# Designing a minibinder against a Lachnospiraceae DUF4280 protein

The target is a DUF4280 domain-containing protein from Lachnospiraceae.

Target sequence: MAALDDKYIVFGAETECSMGLRKSRLVLPADHGIFIRGKAQMHAKDCMSPENVIPFGGCRSASNPSTALKMASMGVSAGVPTISGTFCAMAVAPGCAGLCTPVITSVEWEDASEFTDIDEEKALMGRCTLTCAHGGIIKITDAGQG

Starting binder sequence: QRNFFDRFDEQFERISESQQRRRRREVAREEREAERNDDIEVVRIRRGARRRLRPPPGRERLRIERVILVSNNEMVVILRRRPRR

This is the structural model for those sequences.
């Protein structure tokens, strides 16, 4: 039985951001020509938002300028500390969330396959993560393979 | 140093229509088996696409079990996950 960490990721995979309001999906506007169960397989460079990573409905991070503006308009001066993987970031209540506009800080998904390449890029795996400049950690919660 | 997938573009043009029909039926059987067995993965590869397996030993325990050339434009690779020792 394959654990999620070791599964290849395809178009339609489910994602979650530690600062997001809802789960989201991965998409691939142009496939790479590789398919698992009829869905296009993704690789580590498929890491741009919104082109591959659909935003998460809103952003609870006080480090997000849109969230900070909403905090000010509602009279909220500070968020609550949270731990997202190795980050400790200030998050606000969902009603105070600003726009989710992910700013990916790396050039690719972290911890991609060491075994399988697609077009010279490492294959995307369920264990992979992305970090958003606003302090969110994006992780994969379903491989999309059905 | 080149893996098995790097050479498939050279092979696609030799498959007769009757072989394609037979091989598509074979693939359909493998896809049904993969639906019932998470240790089997069926990967479809369009001509020109490059999916390359590096020489081991990564953490991934997948092994190529079979390669089926199904048409001029498509091959199917069947992978099986090895059990732990």
């Amino acid at each position: 039985m394959a654990a999620l960490d070791d599964k290849y990721i395809v178009f339609g995979a489910e994602t979650e951001c530690s600062m997001g309001l809802r789960k989201s999906r991965l998409v691939l506007p142009a496939d790479h020509g590789i398919f698992i169960r009829g869905k296009a397989q993704m690789h580590a460079k498929d890491c741009m938002s919104p082109e591959n990573v659909i935003p998460f409905g809103g952003c609870r991070s006080a480090s997000n300028p849109s969230t900070a503006l909403k905090m000010a308009s509602m009279g909220v001066s500070a968020g609550v500390p949270t731990i997202s993987g190795t980050f400790c970031a200030m998050a606000v209540a969902p009603g105070c969330a600003g726009l989710c506009t992910p700013v990916i800080t790396s050039v690719e998904w972290e911890d991609a396959s060491e075994f399988t390449d697609i077009d010279e890029e490492k294959a995307l795996m369920g264990r992979c993560t992305l970090t958003c400049a606003h302090g969110g950690i994006i992780k994969i919660t379903d491989a999309g393979q059905g | 140093q080149r893996n098995f997938f790097d050479r498939f573009d050279e092979q696609f043009e030799r498959i007769s229509e009757s072989q394609q029909r037979r091989r598509r039926r074979e693939v359909a059987r493998e896809e049904r088996e993969a639906e019932r067995n998470d240790d089997i993965e069926v990967v479809r590869i369009r001509r020109g696409a490059r999916r390359r397996l590096r020489p081991p030993p990564g953490r991934e325990r997948l092994r190529i079990e079979r390669v089926i050339l199904v048409s001029n434009n498509e091959m199917v690779v069947i992978l099986r996950r090895r059990p732990r020792r």

Every structure and effect described here comes from a computer prediction, and no binding has been measured.

## The binder's strands and their flanking loops

The first variant is I45W+R52K. On the binder's first strand, I45 rests against the target's I34. On the second, R52 pairs its backbone with the target's D117 and forms a salt bridge with E120. Predicted binding is weaker, so the starting design remains the current lead. W45 still touches I34 and K52 keeps the backbone pairing, but the salt bridge goes, as does some nearby packing on the target's F115. Either tryptophan's bulk or lysine's shorter reach could be responsible.

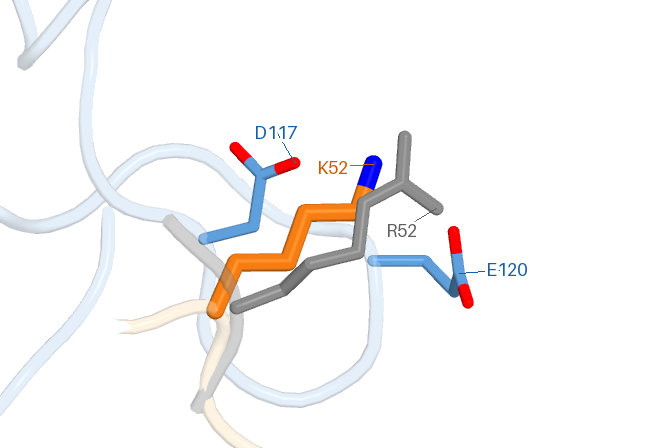
R52K near the target's D117 and E120, with the old side chain in gray, the new one in orange and target residues in blue. Only one of the repeated predictions is pictured each time, with dashes for its possible hydrogen bonds; a bond that most other predictions lack is treated as absent in the text.

Next comes A34V+E41K. The backbone of A34, in the second helix, hydrogen-bonds to the target's R37, while E41, on the first strand, lies against Y8. The pair is predicted to be very harmful and is dropped. No reliable binding arrangement emerges, leaving no contacts to inspect. A positive charge near the target's K7 is a plausible problem, though the valine may also contribute.

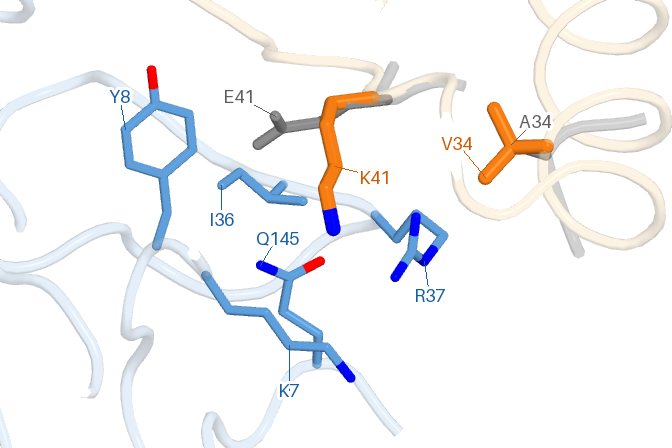
E41K and A34V with the target's K7, Y8, I36, R37 and Q145.

In R51M+E60D, the second-strand arginine packs against the target's I34 and T116 and hydrogen-bonds to Q41. The loop glutamate contacts the target's S113, F115 and M125 and forms a salt bridge with R127. Predicted binding is much stronger, and this becomes the current lead.

M51 keeps the packing without burying a charge. D60 retains the salt bridge and hydrogen-bonds to the target backbone at E114 and F115. Elsewhere, the binder's E41 gains hydrogen bonds to Q145 and the backbone of Y8. Both changes make chemical sense, but their contributions cannot be separated.

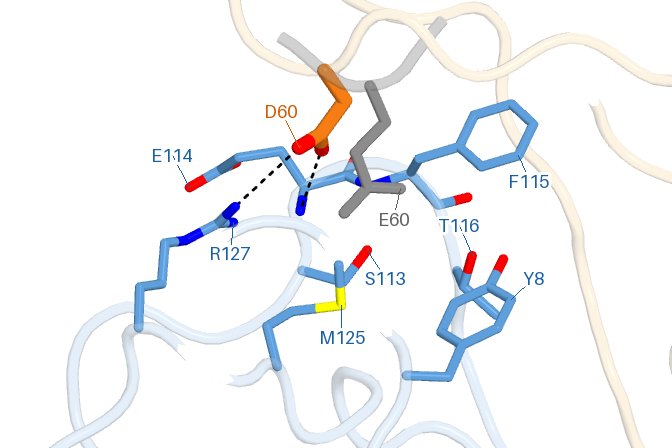
E60D beside the target's S113, E114, F115, M125 and R127.

L53F+R54E+L79A alters L53, which sits on the target's F115 and T116; R54, which pairs with the F115 backbone and forms a salt bridge with D117; and L79, which touches Y8 from the fourth strand. The predicted effect is strongly negative, and the lead stands. F53 keeps its partners, but E54 puts an acid near acidic D117, and A79 no longer reaches Y8. Charge repulsion and lost hydrophobic packing are both likely costs.

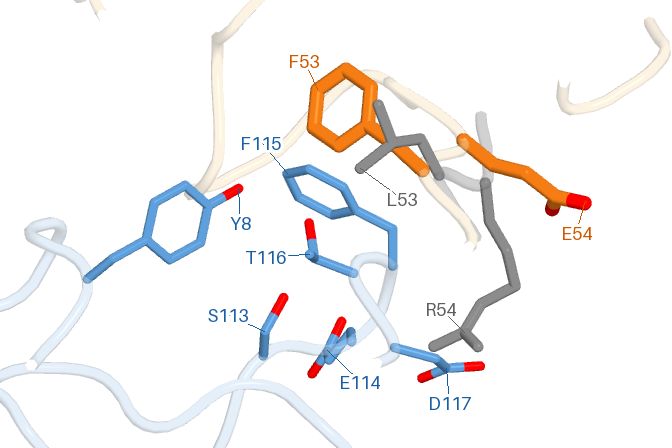
L53F and R54E near the target's F115, T116 and D117.

D38P+A49G changes the loops at either end of the first strand, where D38 touches the target's M1 and A49 packs on G33 and I34. It is predicted to be harmless, with no gain to carry forward. The P38 backbone hydrogen-bonds to the target's K7, while G49 only grazes H32, G33 and I34. Alanine's methyl group seems dispensable, unless the new bond offsets its loss.

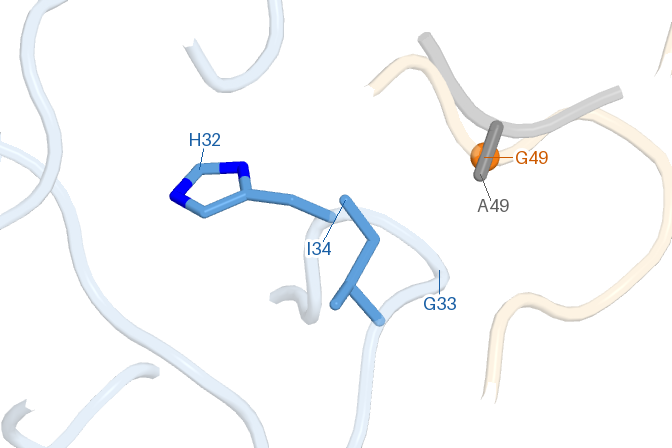
A49G beside the target's H32, G33 and I34.

D39L+A49E revisits those loops, replacing an aspartate that brushes the target's M1 and the same alanine over G33 and I34. Predicted binding is far weaker, and the variant is discarded. The binder settles into a different position, with L39 making no lasting contact and E49 skimming the target's F115. A large, charged side chain may not fit where alanine sat, though the leucine is not ruled out.

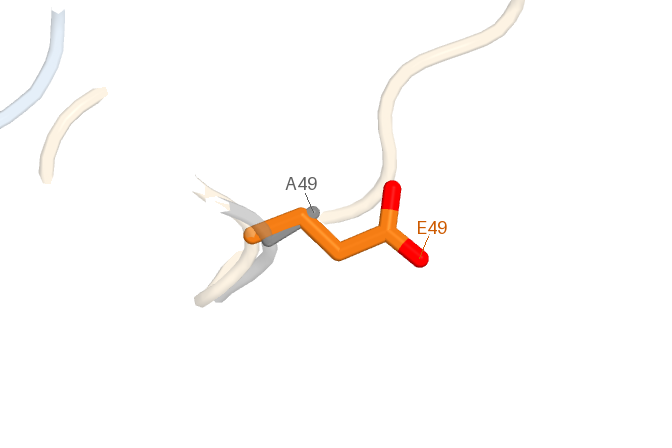
A49E with the old binder laid onto the new pose, and no target residue close enough to draw.

## The loop over the target's F115 and its surroundings

D6E+R7Q+P56L combines two first-helix positions that make no regular target contact with a loop proline resting on the target's F115. The predicted effect is neutral, so the lead is unchanged. Neither new helix residue engages the target, and L56 loses touch with F115, suggesting that the proline's contact is peripheral.

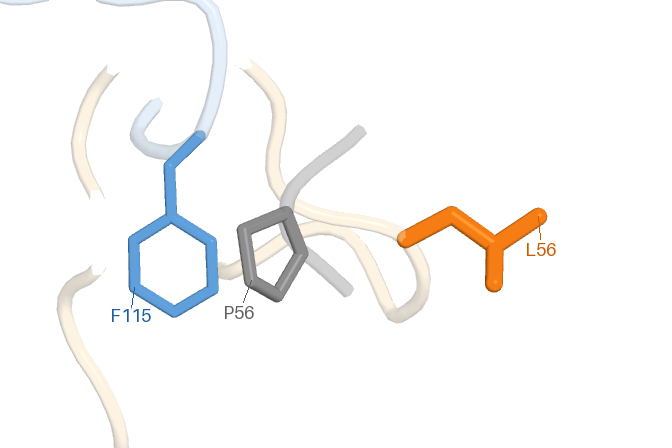
P56L near the target's F115.

In E35R+L53Y, the helix glutamate forms a salt bridge with the target's R37, and the strand leucine covers F115 and T116. These changes are predicted to be harmful and are not kept. R35 hardly meets R37, Y53 keeps F115 but loses T116, and the binder's E41 loses its bond to the Y8 backbone. Facing arginine with arginine is probably unfavorable, and a ring may fit position 53 less well than leucine.

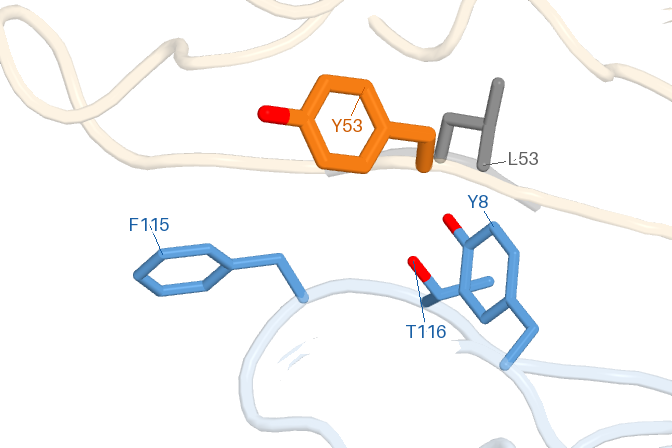
L53Y with the target's Y8, F115 and T116.

The next variant is R44T+P57G+L62M. R44 pairs its backbone with the target's F35 and packs against it, P57 touches E114, and third-strand L62 contacts Y8 and F115. The predicted effect is positive, and all three changes enter the current lead.

T44 preserves the F35 contacts, G57 lets go of E114, and M62 keeps only F115, which the binder's R54 now packs against too. The contacts do not readily explain the gain. Threonine's preference for strands or glycine's flexibility in the loop might help.

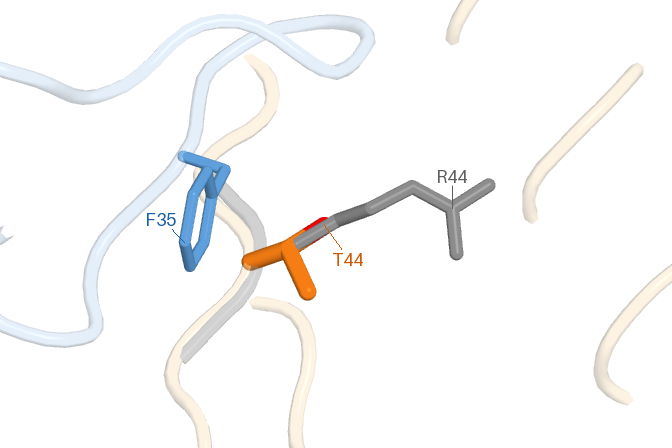
R44T against the target's F35.

## The helices and the target's N-terminus

Q11L+R14N+D38P changes two binder residues with no lasting target contact, plus D38, which now just brushes the target's K7. Predicted binding is about the same, and the lead stays. L11 and N14 remain unengaged. P38 packs on the target's A3 and makes a backbone hydrogen bond to K7, but these edge contacts appear to add little.

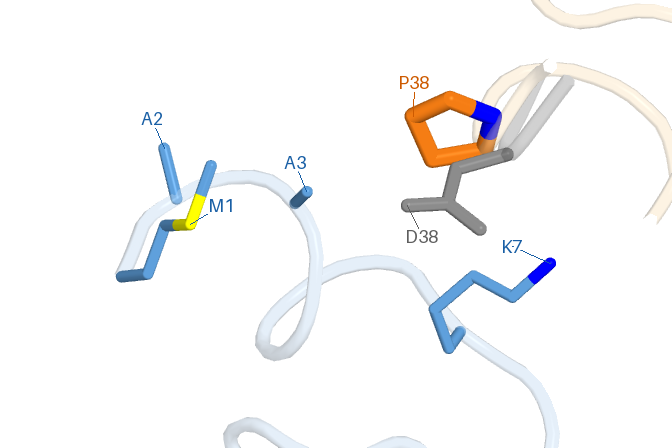
D38P beside the target's M1, A2, A3 and K7.

D38P+P56L pairs the same change near the target's K7 with the replacement of a proline that now only grazes F115. It is predicted to be harmless but is not adopted. P38 again reaches A3 and K7, and L56 again has no stable partner. Both loop positions seem tolerant.

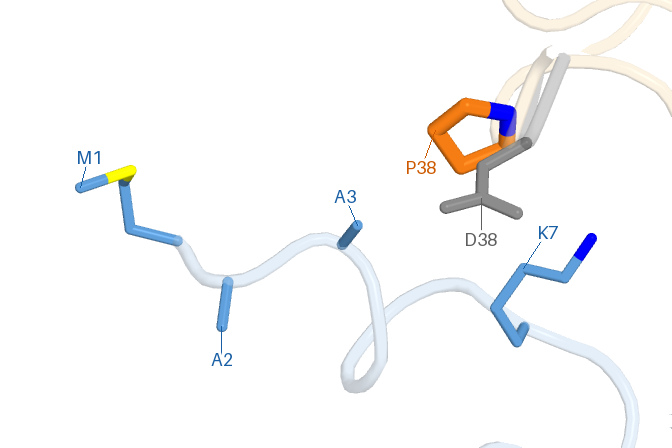
D38P with the target's N-terminal residues M1, A2, A3 and K7.

S18R+E30R+E33R adds positive charge at second-helix positions that have no steady hold on the target. The predicted effect is neutral, leaving the lead in place. None of the arginines finds a target partner, which probably explains why so large a shift in charge matters so little.

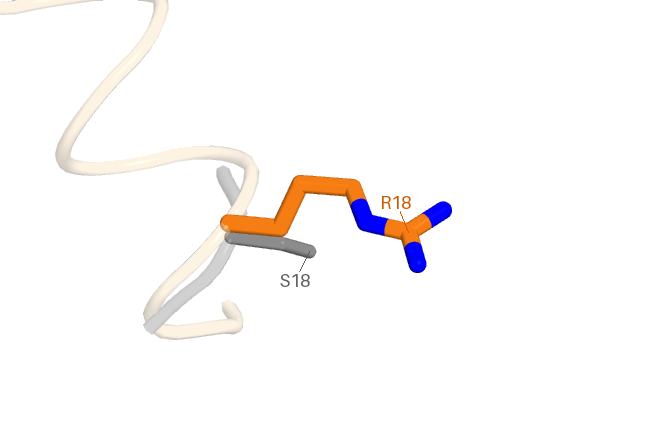
S18R, with no target residue close enough to draw.

## The contacts around the target's Y8, F35 and F115

In E31K+D60T+M62V, the helix residue E31 leans on the target's R37, and M62 packs on F115. D60 hydrogen-bonds to S113 and the backbone of E114 and F115, and forms a salt bridge with R127. Predicted binding is weaker, and the variant is set aside.

T60 still touches F115 but loses those polar interactions. K31 leaves R37, and V62 trades F115 for a faint contact with Y8. Losing the acid at 60 is an attractive explanation, although every changed position gives something up.

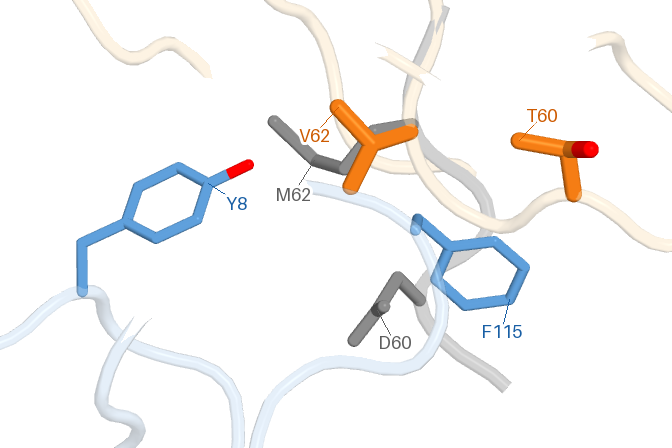
D60T and M62V near the target's Y8 and F115, with the old binder laid onto the new pose.

E41L+I45A acts on the first strand. E41 forms a salt bridge with the target's K7 and hydrogen-bonds to Q145 and the Y8 backbone, whereas I45 only skims G33. The pair is predicted to be harmful, so the lead holds. L41 packs on Y8 and I36 but cannot make the polar bonds, and A45 remains marginal. Hydrophobic packing seems a poor substitute for the glutamate, though alanine could also destabilize the strand.

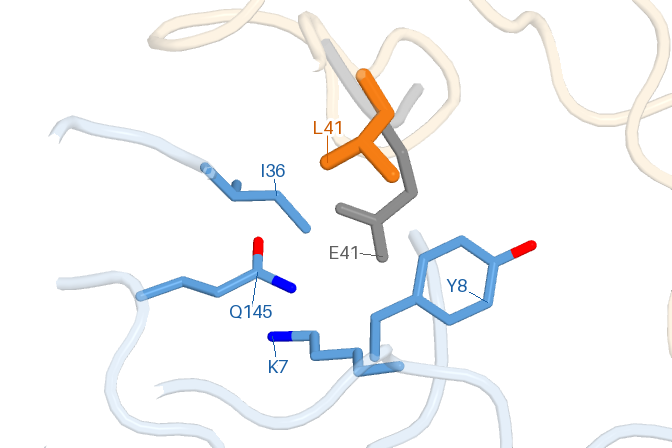
E41L among the target's K7, Y8, I36 and Q145.

T44M+M51F+D60E changes the threonine on the target's F35, the methionine on I34 and T116, and the aspartate bonded to the S113–F115 stretch and R127. Predicted binding is essentially unchanged, and so is the lead. M44 and F51 keep their predecessors' contacts, and E60 keeps the hydrogen bonds and salt bridge. Either acid seems workable at 60, which hints that R51M mattered more in the earlier gain, without establishing it.

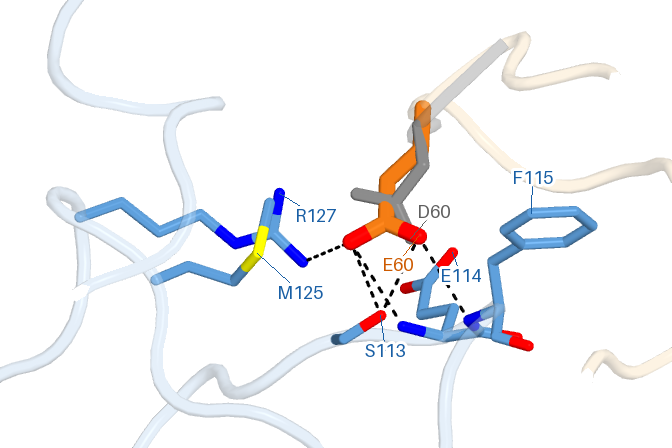
D60E with the target's S113, E114, F115, M125 and R127.

T44L+M62E again replaces the threonine on the target's F35, along with the methionine on F115. The combination is predicted to be harmless and is not carried forward. L44 maintains the backbone pairing and packing. E62 still lies against F115 and adds a hydrogen bond to Y8, while the binder's D60 loses its bonds to S113 and F115. Gains and losses may roughly cancel.

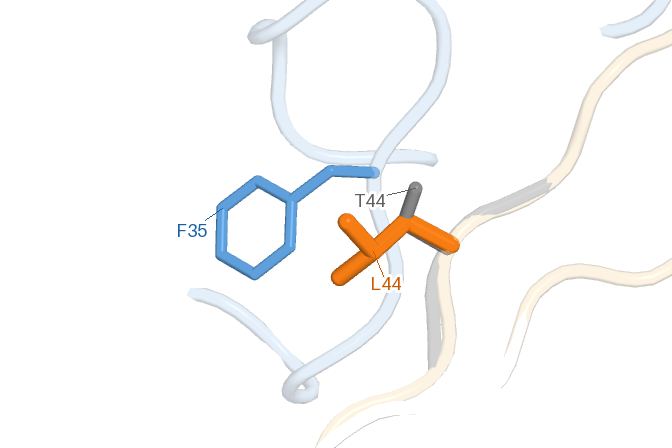
T44L against the target's F35.

In E35Q+D39F+R52K, E35 packs on the target's R37, D39 has no regular partner, and R52 now contributes only its backbone pairing with D117. The predicted effect is neutral, and the lead is retained. Q35 stays on R37, F39 touches the target's A2, and K52 preserves the pairing. Lysine may be tolerated here because there is no longer a salt bridge to lose, or W45 may have been the trouble in the first variant.

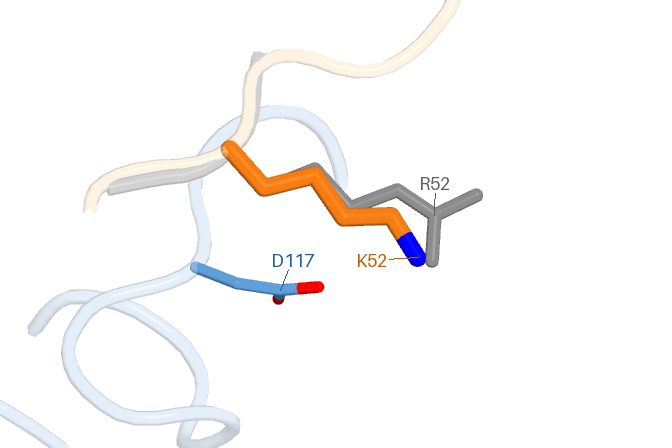
R52K beside the target's D117.

## What this target wants from a binder

The best design carries R51M+E60D and R44T+P57G+L62M. Its predicted binding is much stronger than that of the starting design, and its interface is modelled with confidence.

Final binder sequence: QRNFFDRFDEQFERISESQQRRRRREVAREEREAERNDDIEVVTIRRGARMRLRPPGGRDRMRIERVILVSNNEMVVILRRRPRR

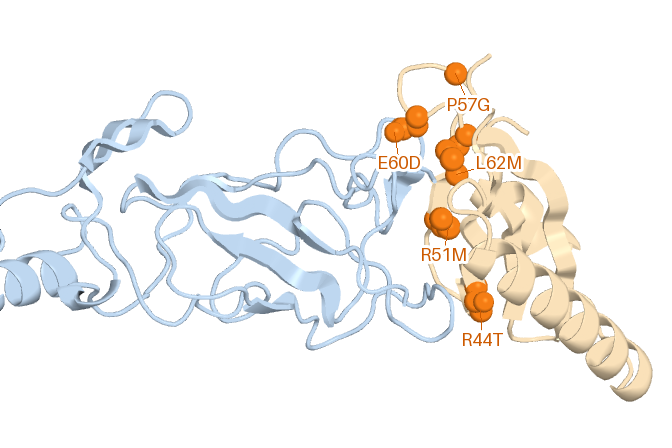
The final complex, with the target in pale blue, the binder in pale orange and side chains that differ from the start as orange spheres.

The predictions favor a binder that pairs its backbone with two stretches of the target: binder positions 44 and 46 with F35 and G33, and positions 50, 52 and 54 with D119, D117 and F115. Position 44 accepts threonine, methionine or leucine.

Around that framework, they favor methionine or phenylalanine at 51 over the target's I34 and T116, leucine at 53 over F115 and T116, and leucine at 79 against Y8 and F115. Position 62 seems to need enough length to reach F115, and 49 seems best kept small. The favored charges complement the target: glutamate at 41 by K7, Y8 and Q145, aspartate or glutamate at 60 by R127, and arginine at 54 by D117.

The predictions argue against reversing those charges, removing the acids at 41 or 60, placing positive residues opposite the target's R37, or putting an aromatic ring at 53. Each warning comes from changes made in combination, so none is isolated. Changes on helix surfaces away from the target, and extra contacts with its N-terminus, offer little predicted benefit.